The starting design was a 77-residue helical minibinder set against a polymerase nucleotidyl transferase domain-containing protein from Thermoproteaceae.

Target sequence: MDVLKWREGLRRRAYELARLVASSVSGTVFLVGSYARGDFAEDSDIDVLVVGRFSEPPHKRLLDLRTPPGVEVIALTLEEAFKAVERCYPIARDVALGVVLRDDLGIAERLISTAARCVSRSQ

Starting binder: GAAELDRLFRRVVPATPELSPSQRRQAERIAYIFRDDVIGQGVENPQEAFARALAEIIGPMLGRDPEELYRQFRRLI

Computed backbone of the complex, before any changes:
Amino acid sequence: MDVLKWREGLRRRAYELARLVASSVSGTVFLVGSYARGDFAEDSDIDVLVVGRFSEPPHKRLLDLRTPPGVEVIALTLEEAFKAVERCYPIARDVALGVVLRDDLGIAERLISTAARCVSRSQ
Amino acid sequence: GAAELDRLFRRVVPATPELSPSQRRQAERIAYIFRDDVIGQGVENPQEAFARALAEIIGPMLGRDPEELYRQFRRLI
């Protein structure tokens, strides 16, 4: 059994599911977490960050979104996302190491470059 | 301020030992945003508002009543 081909299959499935989520929302969307970093296991969550316009509190955003099993979604406003990467909140590492899936807002590069210093400081 | 809300979150984690490591990481990602929302609102009792927000995050993760969790978390203030 070729472990590298098996792992690539897991990665491709995770990207495919995350892209399905990205196609169902508007905004700037990242794959984050272990699948974005490449250190995933078979049972790892597929973590997706959506940056968009929301009036609800963070835990009540995108409640009507149908997510595939194993996909976890975090929804932030533009202001929240920039504050998080500027202040190196825990999610900043996810952004710095994230894979851009969609960038309707045109902000992905700025978010990633701002977050980059947070990774070099975290050990 | 932010430091007192961070201390509350650090007390909440041991009080909810049934959270998985994955659920803990998700709660932490969201909690920093809630902390900022609570501070920005200028509410009279920011620790109580944050305790309620944490209960609303964690309750669904554990299938528990957020009001029950809020009462539990409020005692950690």

Nothing was measured at the bench: all structures and effects on binding were computed.

The binder's second helix made most of the contacts. Its Arg29 formed salt bridges with target Asp47 and Asp94, its Ile33 lay against target Pro58, Leu76, Glu80 and Tyr89, and its Tyr32, Arg35 and Asp36 gathered around that same tyrosine. From the third helix, binder Glu56 hydrogen-bonded to target His59. Each change below was made to the best binder so far, the incumbent, and judged against it.

## Design 1: Asp36Glu

With Asp36Glu, the target was predicted to be held more weakly. Binder Asp36 had rested against target Lys83 and Tyr89, hydrogen-bonding to the latter. Glutamate keeps the charge but reaches farther, which may have spoiled that fit, although the variant could not be placed reliably.

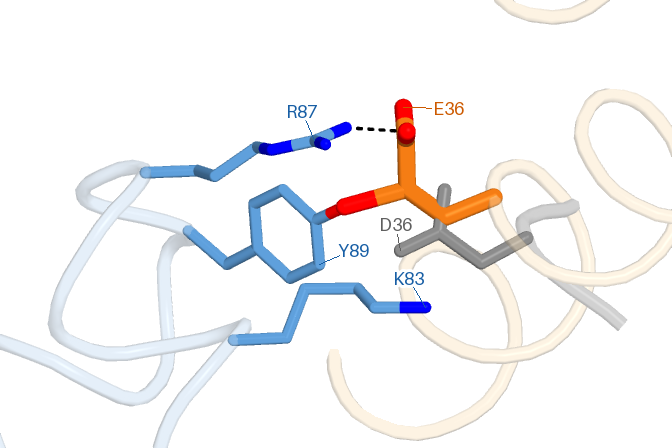
Asp36Glu, with the old side chain in gray, the new in orange, and target Lys83, Arg87 and Tyr89 in blue. These views use one predicted model apiece and draw its polar contacts as dashes; the description keeps to bonds found in a majority of the models.

## Design 2: Ile57Leu

Introducing Ile57Leu gave tighter predicted binding, and this design became the incumbent. On the binder's third helix, isoleucine had only grazed target His59, whereas leucine settled against it, perhaps because it branches farther from the backbone. Binder Glu28 and Asp36 meanwhile lost their packing against target Pro90 and Lys83, respectively.

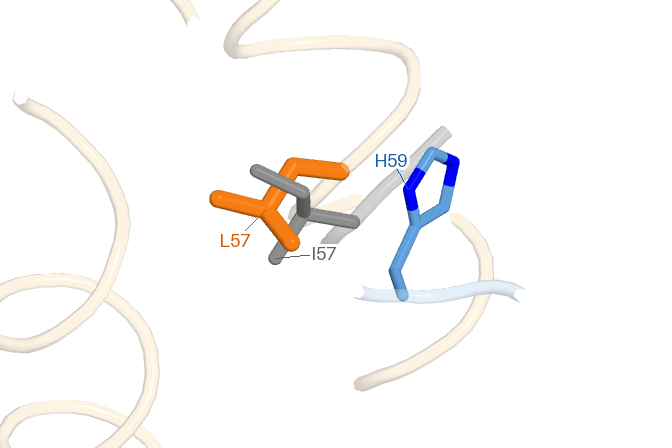
Ile57Leu beside target His59.

## Design 3: Asp36Met

The Asp36Met variant, modelled with the target, appeared a far weaker binder. The incumbent's Asp36 formed a salt bridge with target Lys83, which uncharged methionine cannot make. No trustworthy pose emerged, but alongside the glutamate result this suggested that both charge and short reach mattered.

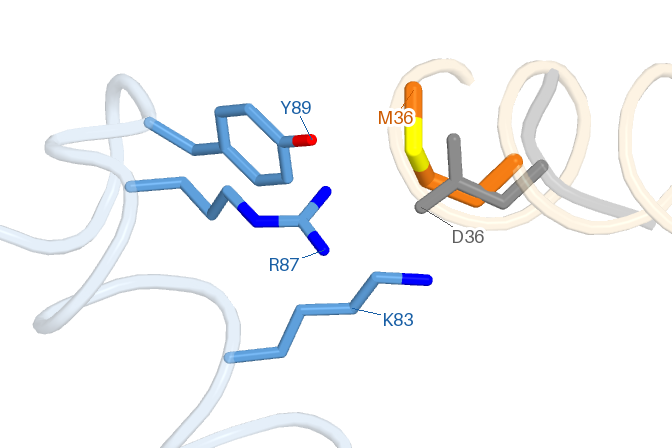
Asp36Met laid onto the earlier design's pose, with target Lys83, Arg87 and Tyr89.

## Design 4: Glu56Gln

Predicted binding dropped with Glu56Gln. Binder Glu56 only brushed target His59 in the incumbent, while glutamine packed against it. Closer contact did not explain the decline, though losing the negative charge might have.

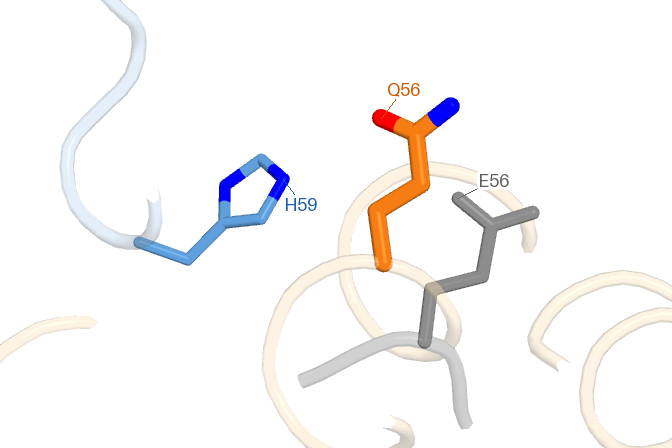
Glu56Gln next to target His59.

## Design 5: Arg29Phe

With Arg29Phe in place, a weaker hold on the target was expected. Phenylalanine found packing against target Ile74, Pro90, Ile91 and Asp94, and binder Ser22 gained contacts with target Asp45 and Asp47. These apparently could not repay the loss of arginine's salt bridges to target Asp47 and Asp94.

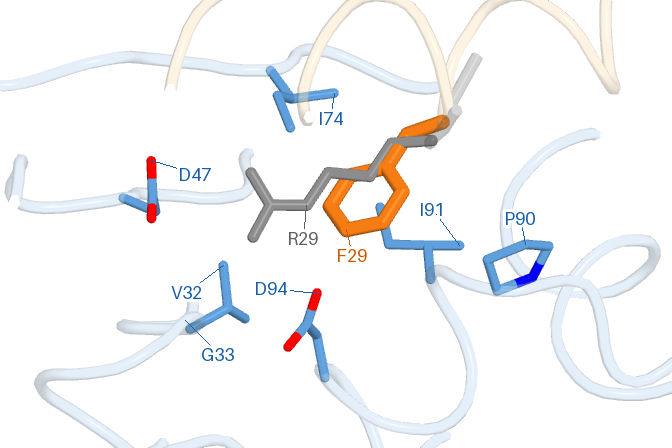
Arg29Phe among target Asp47, Ile74, Pro90, Ile91 and Asp94.

## Design 6: Tyr32Pro

Introducing Tyr32Pro tightened computed binding, and the change was carried forward. Binder Tyr32 had hydrogen-bonded to the backbone of target Glu80 and touched target Ala84 and Tyr89; proline kept only the Tyr89 contact. Elsewhere, binder Ile33 gained packing against target Tyr89, and binder Glu56 regained its hydrogen bond to target His59 as binder Leu57 lost its packing there.

Proline usually strains a helix because it lacks a backbone amide hydrogen. Here, removing the bulky ring may have let its neighbours sit well enough to outweigh that cost.

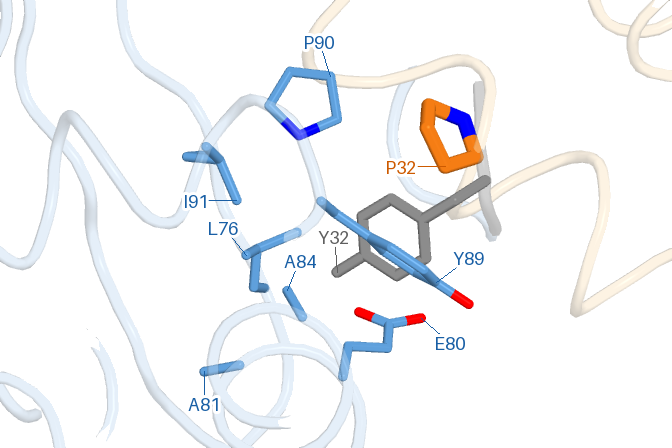
Tyr32Pro with target Glu80, Ala84, Tyr89 and Pro90.

## Design 7: Arg29Ala

Modelled in the complex, the Arg29Ala variant looked a weaker binder. Alanine lost the salt bridges to target Asp47 and Asp94 and scarcely reached target Ile74, Leu76 and Ile91. The binder shifted: its Pro21 and Ser22 met target Glu72, while its Ile33 left target Pro58 and Leu76. Since large and small nonpolar replacements both fell short, arginine's charge probably helped anchor the helix.

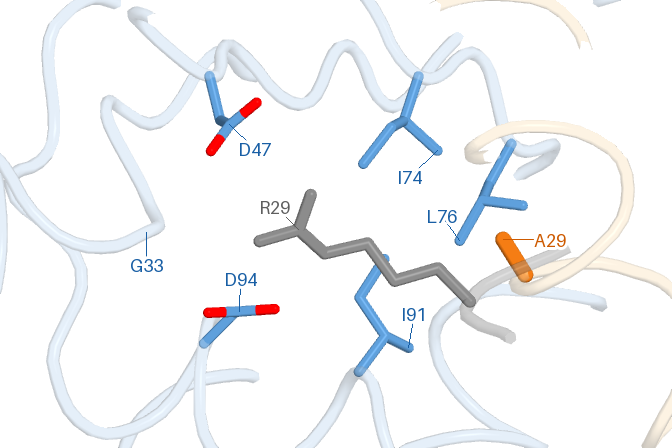
Arg29Ala with target Asp47, Ile74, Leu76, Ile91 and Asp94.

## Design 8: Glu56His

Given Glu56His, predicted binding fell sharply. Binder Glu56 had both packed against and hydrogen-bonded to target His59, which the new histidine hardly touched. As with glutamine, the result suggested that an acidic side chain suited this spot, near the target's positively charged Lys60.

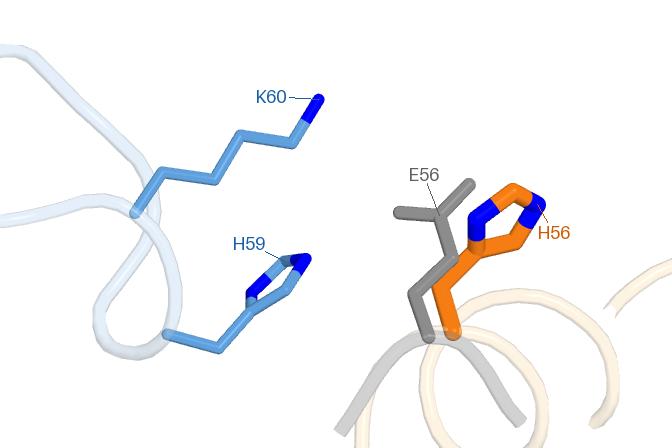
Glu56His near target His59 and Lys60.

## Design 9: Thr16Ala

With Thr16Ala, the target was predicted to be held less tightly. Neither residue at this binder loop position made lasting contact with the target, so the interface offered no explanation.

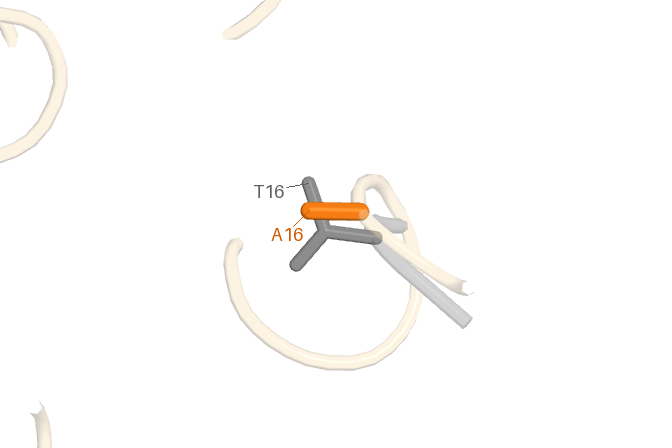
Thr16Ala, with no target residue close enough to draw.

## Design 10: Arg25Ile

Introducing Arg25Ile gave much looser binding in the model. Neither side chain at this second-helix position touched the target steadily, leaving the large effect unexplained by contacts. Longer-range attraction between arginine and the target's aspartates was one possibility.

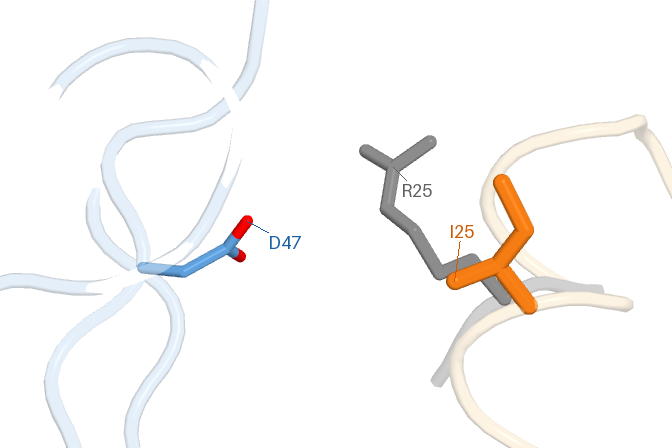
Arg25Ile near target Asp47.

## Design 11: Arg75Glu

The modelled Arg75Glu variant seemed about as good a binder as the incumbent, which stayed. This fourth-helix position had no settled target contact before or after, consistent with its tolerating a reversal of charge.

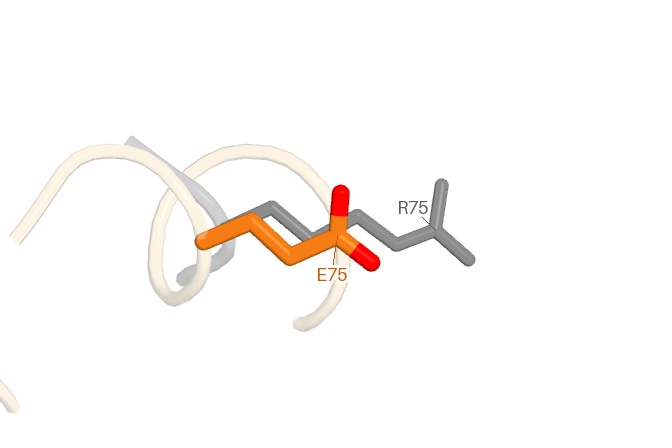
Arg75Glu, with no target residue near enough to show.

## Design 12: Gln26His

Predicted binding stayed level with Gln26His, and the change was not kept. On the second helix, histidine preserved glutamine's packing against target Ile74 and added packing and a hydrogen bond with target Glu72. A new hydrogen bond may bring little when it replaces bonds to water.

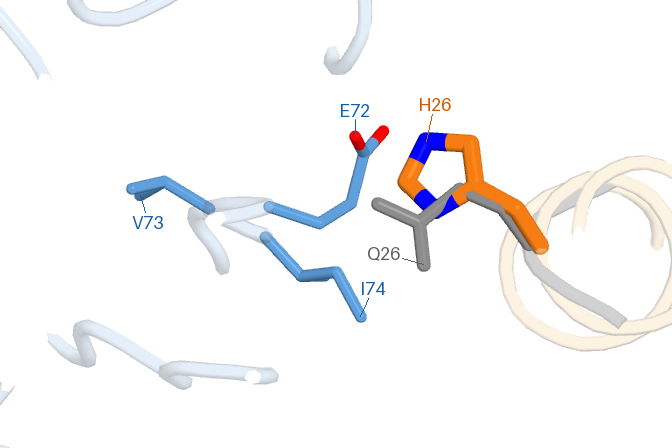
Gln26His alongside target Glu72, Val73 and Ile74.

## Design 13: Phe34Ile

With Phe34Ile, a tighter hold on the target was predicted, making this the incumbent. On the second helix, phenylalanine had leaned on target Pro58 and His59, while isoleucine kept only His59. Binder Asp36, Asp37 and Ala53 gained packing against target Lys83, Pro58 and His59, respectively. The smaller side chain plausibly let the surrounding surfaces close together.

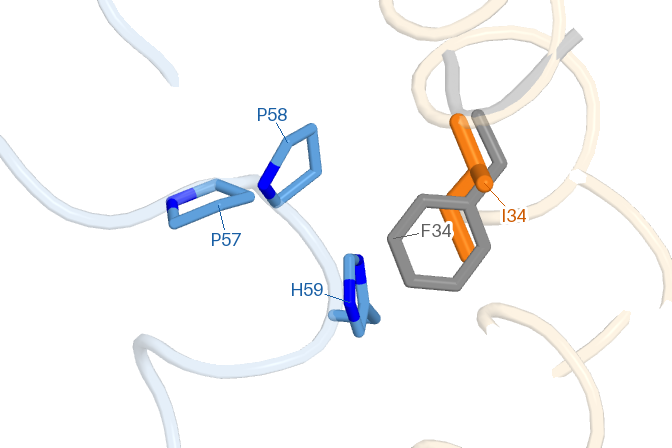
Phe34Ile beside target Pro57, Pro58 and His59.

## Design 14: Ala53Asn

Introducing Ala53Asn left computed binding steady, so alanine remained. Asparagine kept this third-helix position against target His59 and added a hydrogen bond to it, while binder Arg25 gained a salt bridge to target Asp94. Asparagine's lower preference for helices may have offset these gains.

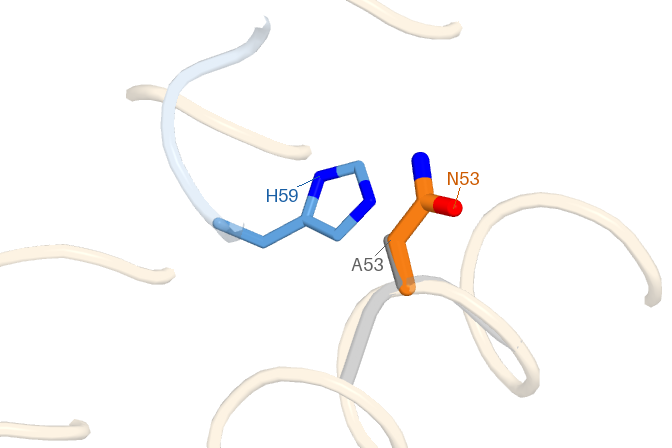
Ala53Asn next to target His59.

## Design 15: Asp37Gly

The Asp37Gly variant, as modelled, seemed little different in binding and was set aside. Glycine gave up this second-helix position's contact with target Pro58, which binder Ile34 picked up. At target His59, packing by binder Leu57 replaced that by binder Ala53 and Glu56. These exchanges may have roughly cancelled.

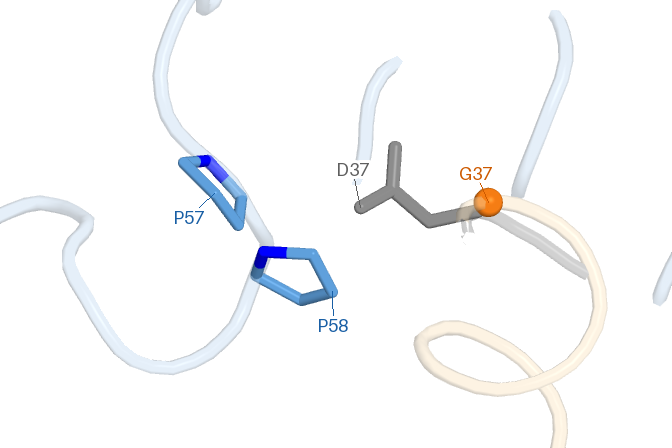
Asp37Gly near target Pro57 and Pro58.

## Design 16: Leu57Arg

Given Leu57Arg, predicted binding held level, and leucine was retained. Binder Leu57 only skimmed target His59 in the incumbent, whereas the longer arginine lay against target His59 and Leu62. Binder Gln26, Ile30 and Ile34 also gained contacts, but binder Asp36 lost its packing against target Lys83. The wider contact brought no clear benefit.

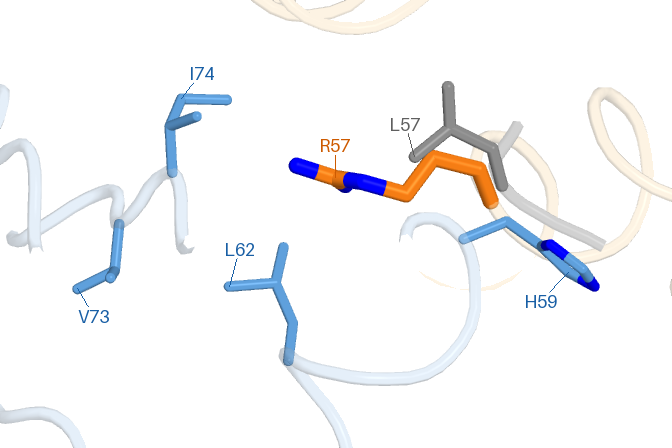
Leu57Arg with target His59, Leu62, Val73 and Ile74.

## Design 17: Ile33Trp

With Ile33Trp, the target was expected to be held far more weakly. Tryptophan kept isoleucine's partners, target Pro58, Leu76, Glu80 and Tyr89, and added target Ala84. Although some other contacts formed, binder Gln26 lost target Ile74, and binder Pro32 lost target Tyr89 and Pro90. The large ring may have wedged its neighbours away from the surface.

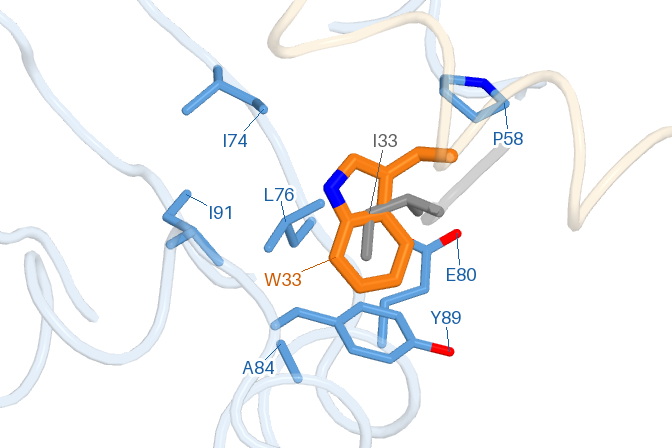
Ile33Trp among target Pro58, Leu76, Glu80, Ala84 and Tyr89.

## Design 18: Ala53His

Introducing Ala53His gave much the same predicted binding, and the incumbent stood. Histidine rested on target His59 as alanine had. Binder Ile34 and Leu57 gained packing while binder Asp36 and Glu56 lost some, apparently an even trade.

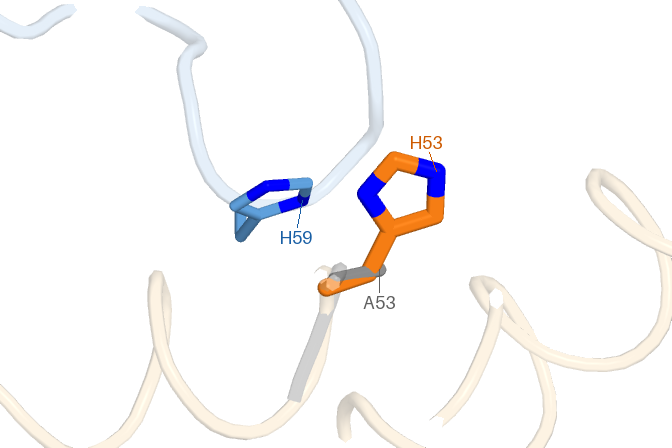
Ala53His beside target His59.

## The best design and what the predictions favored

The best design carried Tyr32Pro, Phe34Ile and Ile57Leu. It was predicted to bind far better than the start, and its interface was modelled with confidence.

Final binder: GAAELDRLFRRVVPATPELSPSQRRQAERIAPIIRDDVIGQGVENPQEAFARALAELIGPMLGRDPEELYRQFRRLI

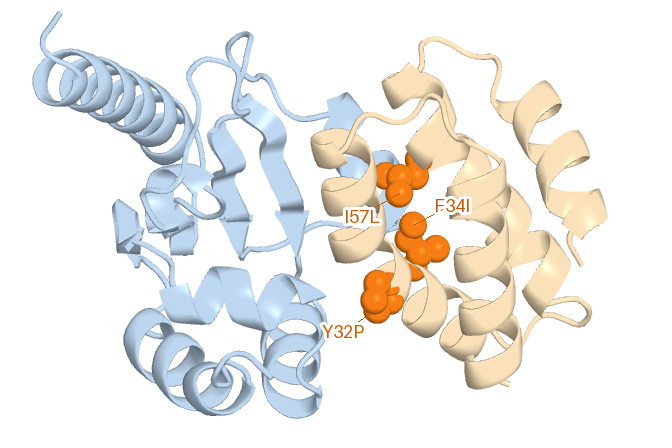
The final complex, with the target in pale blue, the binder in pale orange and side chains that differ from the start as orange spheres.

The predictions favored a second helix secured by complementary charges: binder Arg29 paired with target Asp47 and Asp94, and the short binder Asp36 with target Lys83, while also hydrogen-bonding to target Tyr89. Between them, compact nonpolar side chains fared better than aromatic ones, with binder Pro32 against target Tyr89 and Pro90, binder Ile33 against target Pro58 and Leu76, and binder Ile34 against target His59. On the binder's third helix, the predictions preferred glutamate at 56, facing that same histidine, and leucine over isoleucine at 57, where arginine did about as well.

Binder positions 26, 37, 53 and 75 tolerated the replacements tried, and extra contacts alone did not ensure tighter predicted binding. The models argued against removing the charges at binder positions 29, 36 and 56, lengthening its Asp36, or putting tryptophan at 33. They also favored keeping binder Thr16 and especially Arg25, even though neither made steady contact with the target in the best design.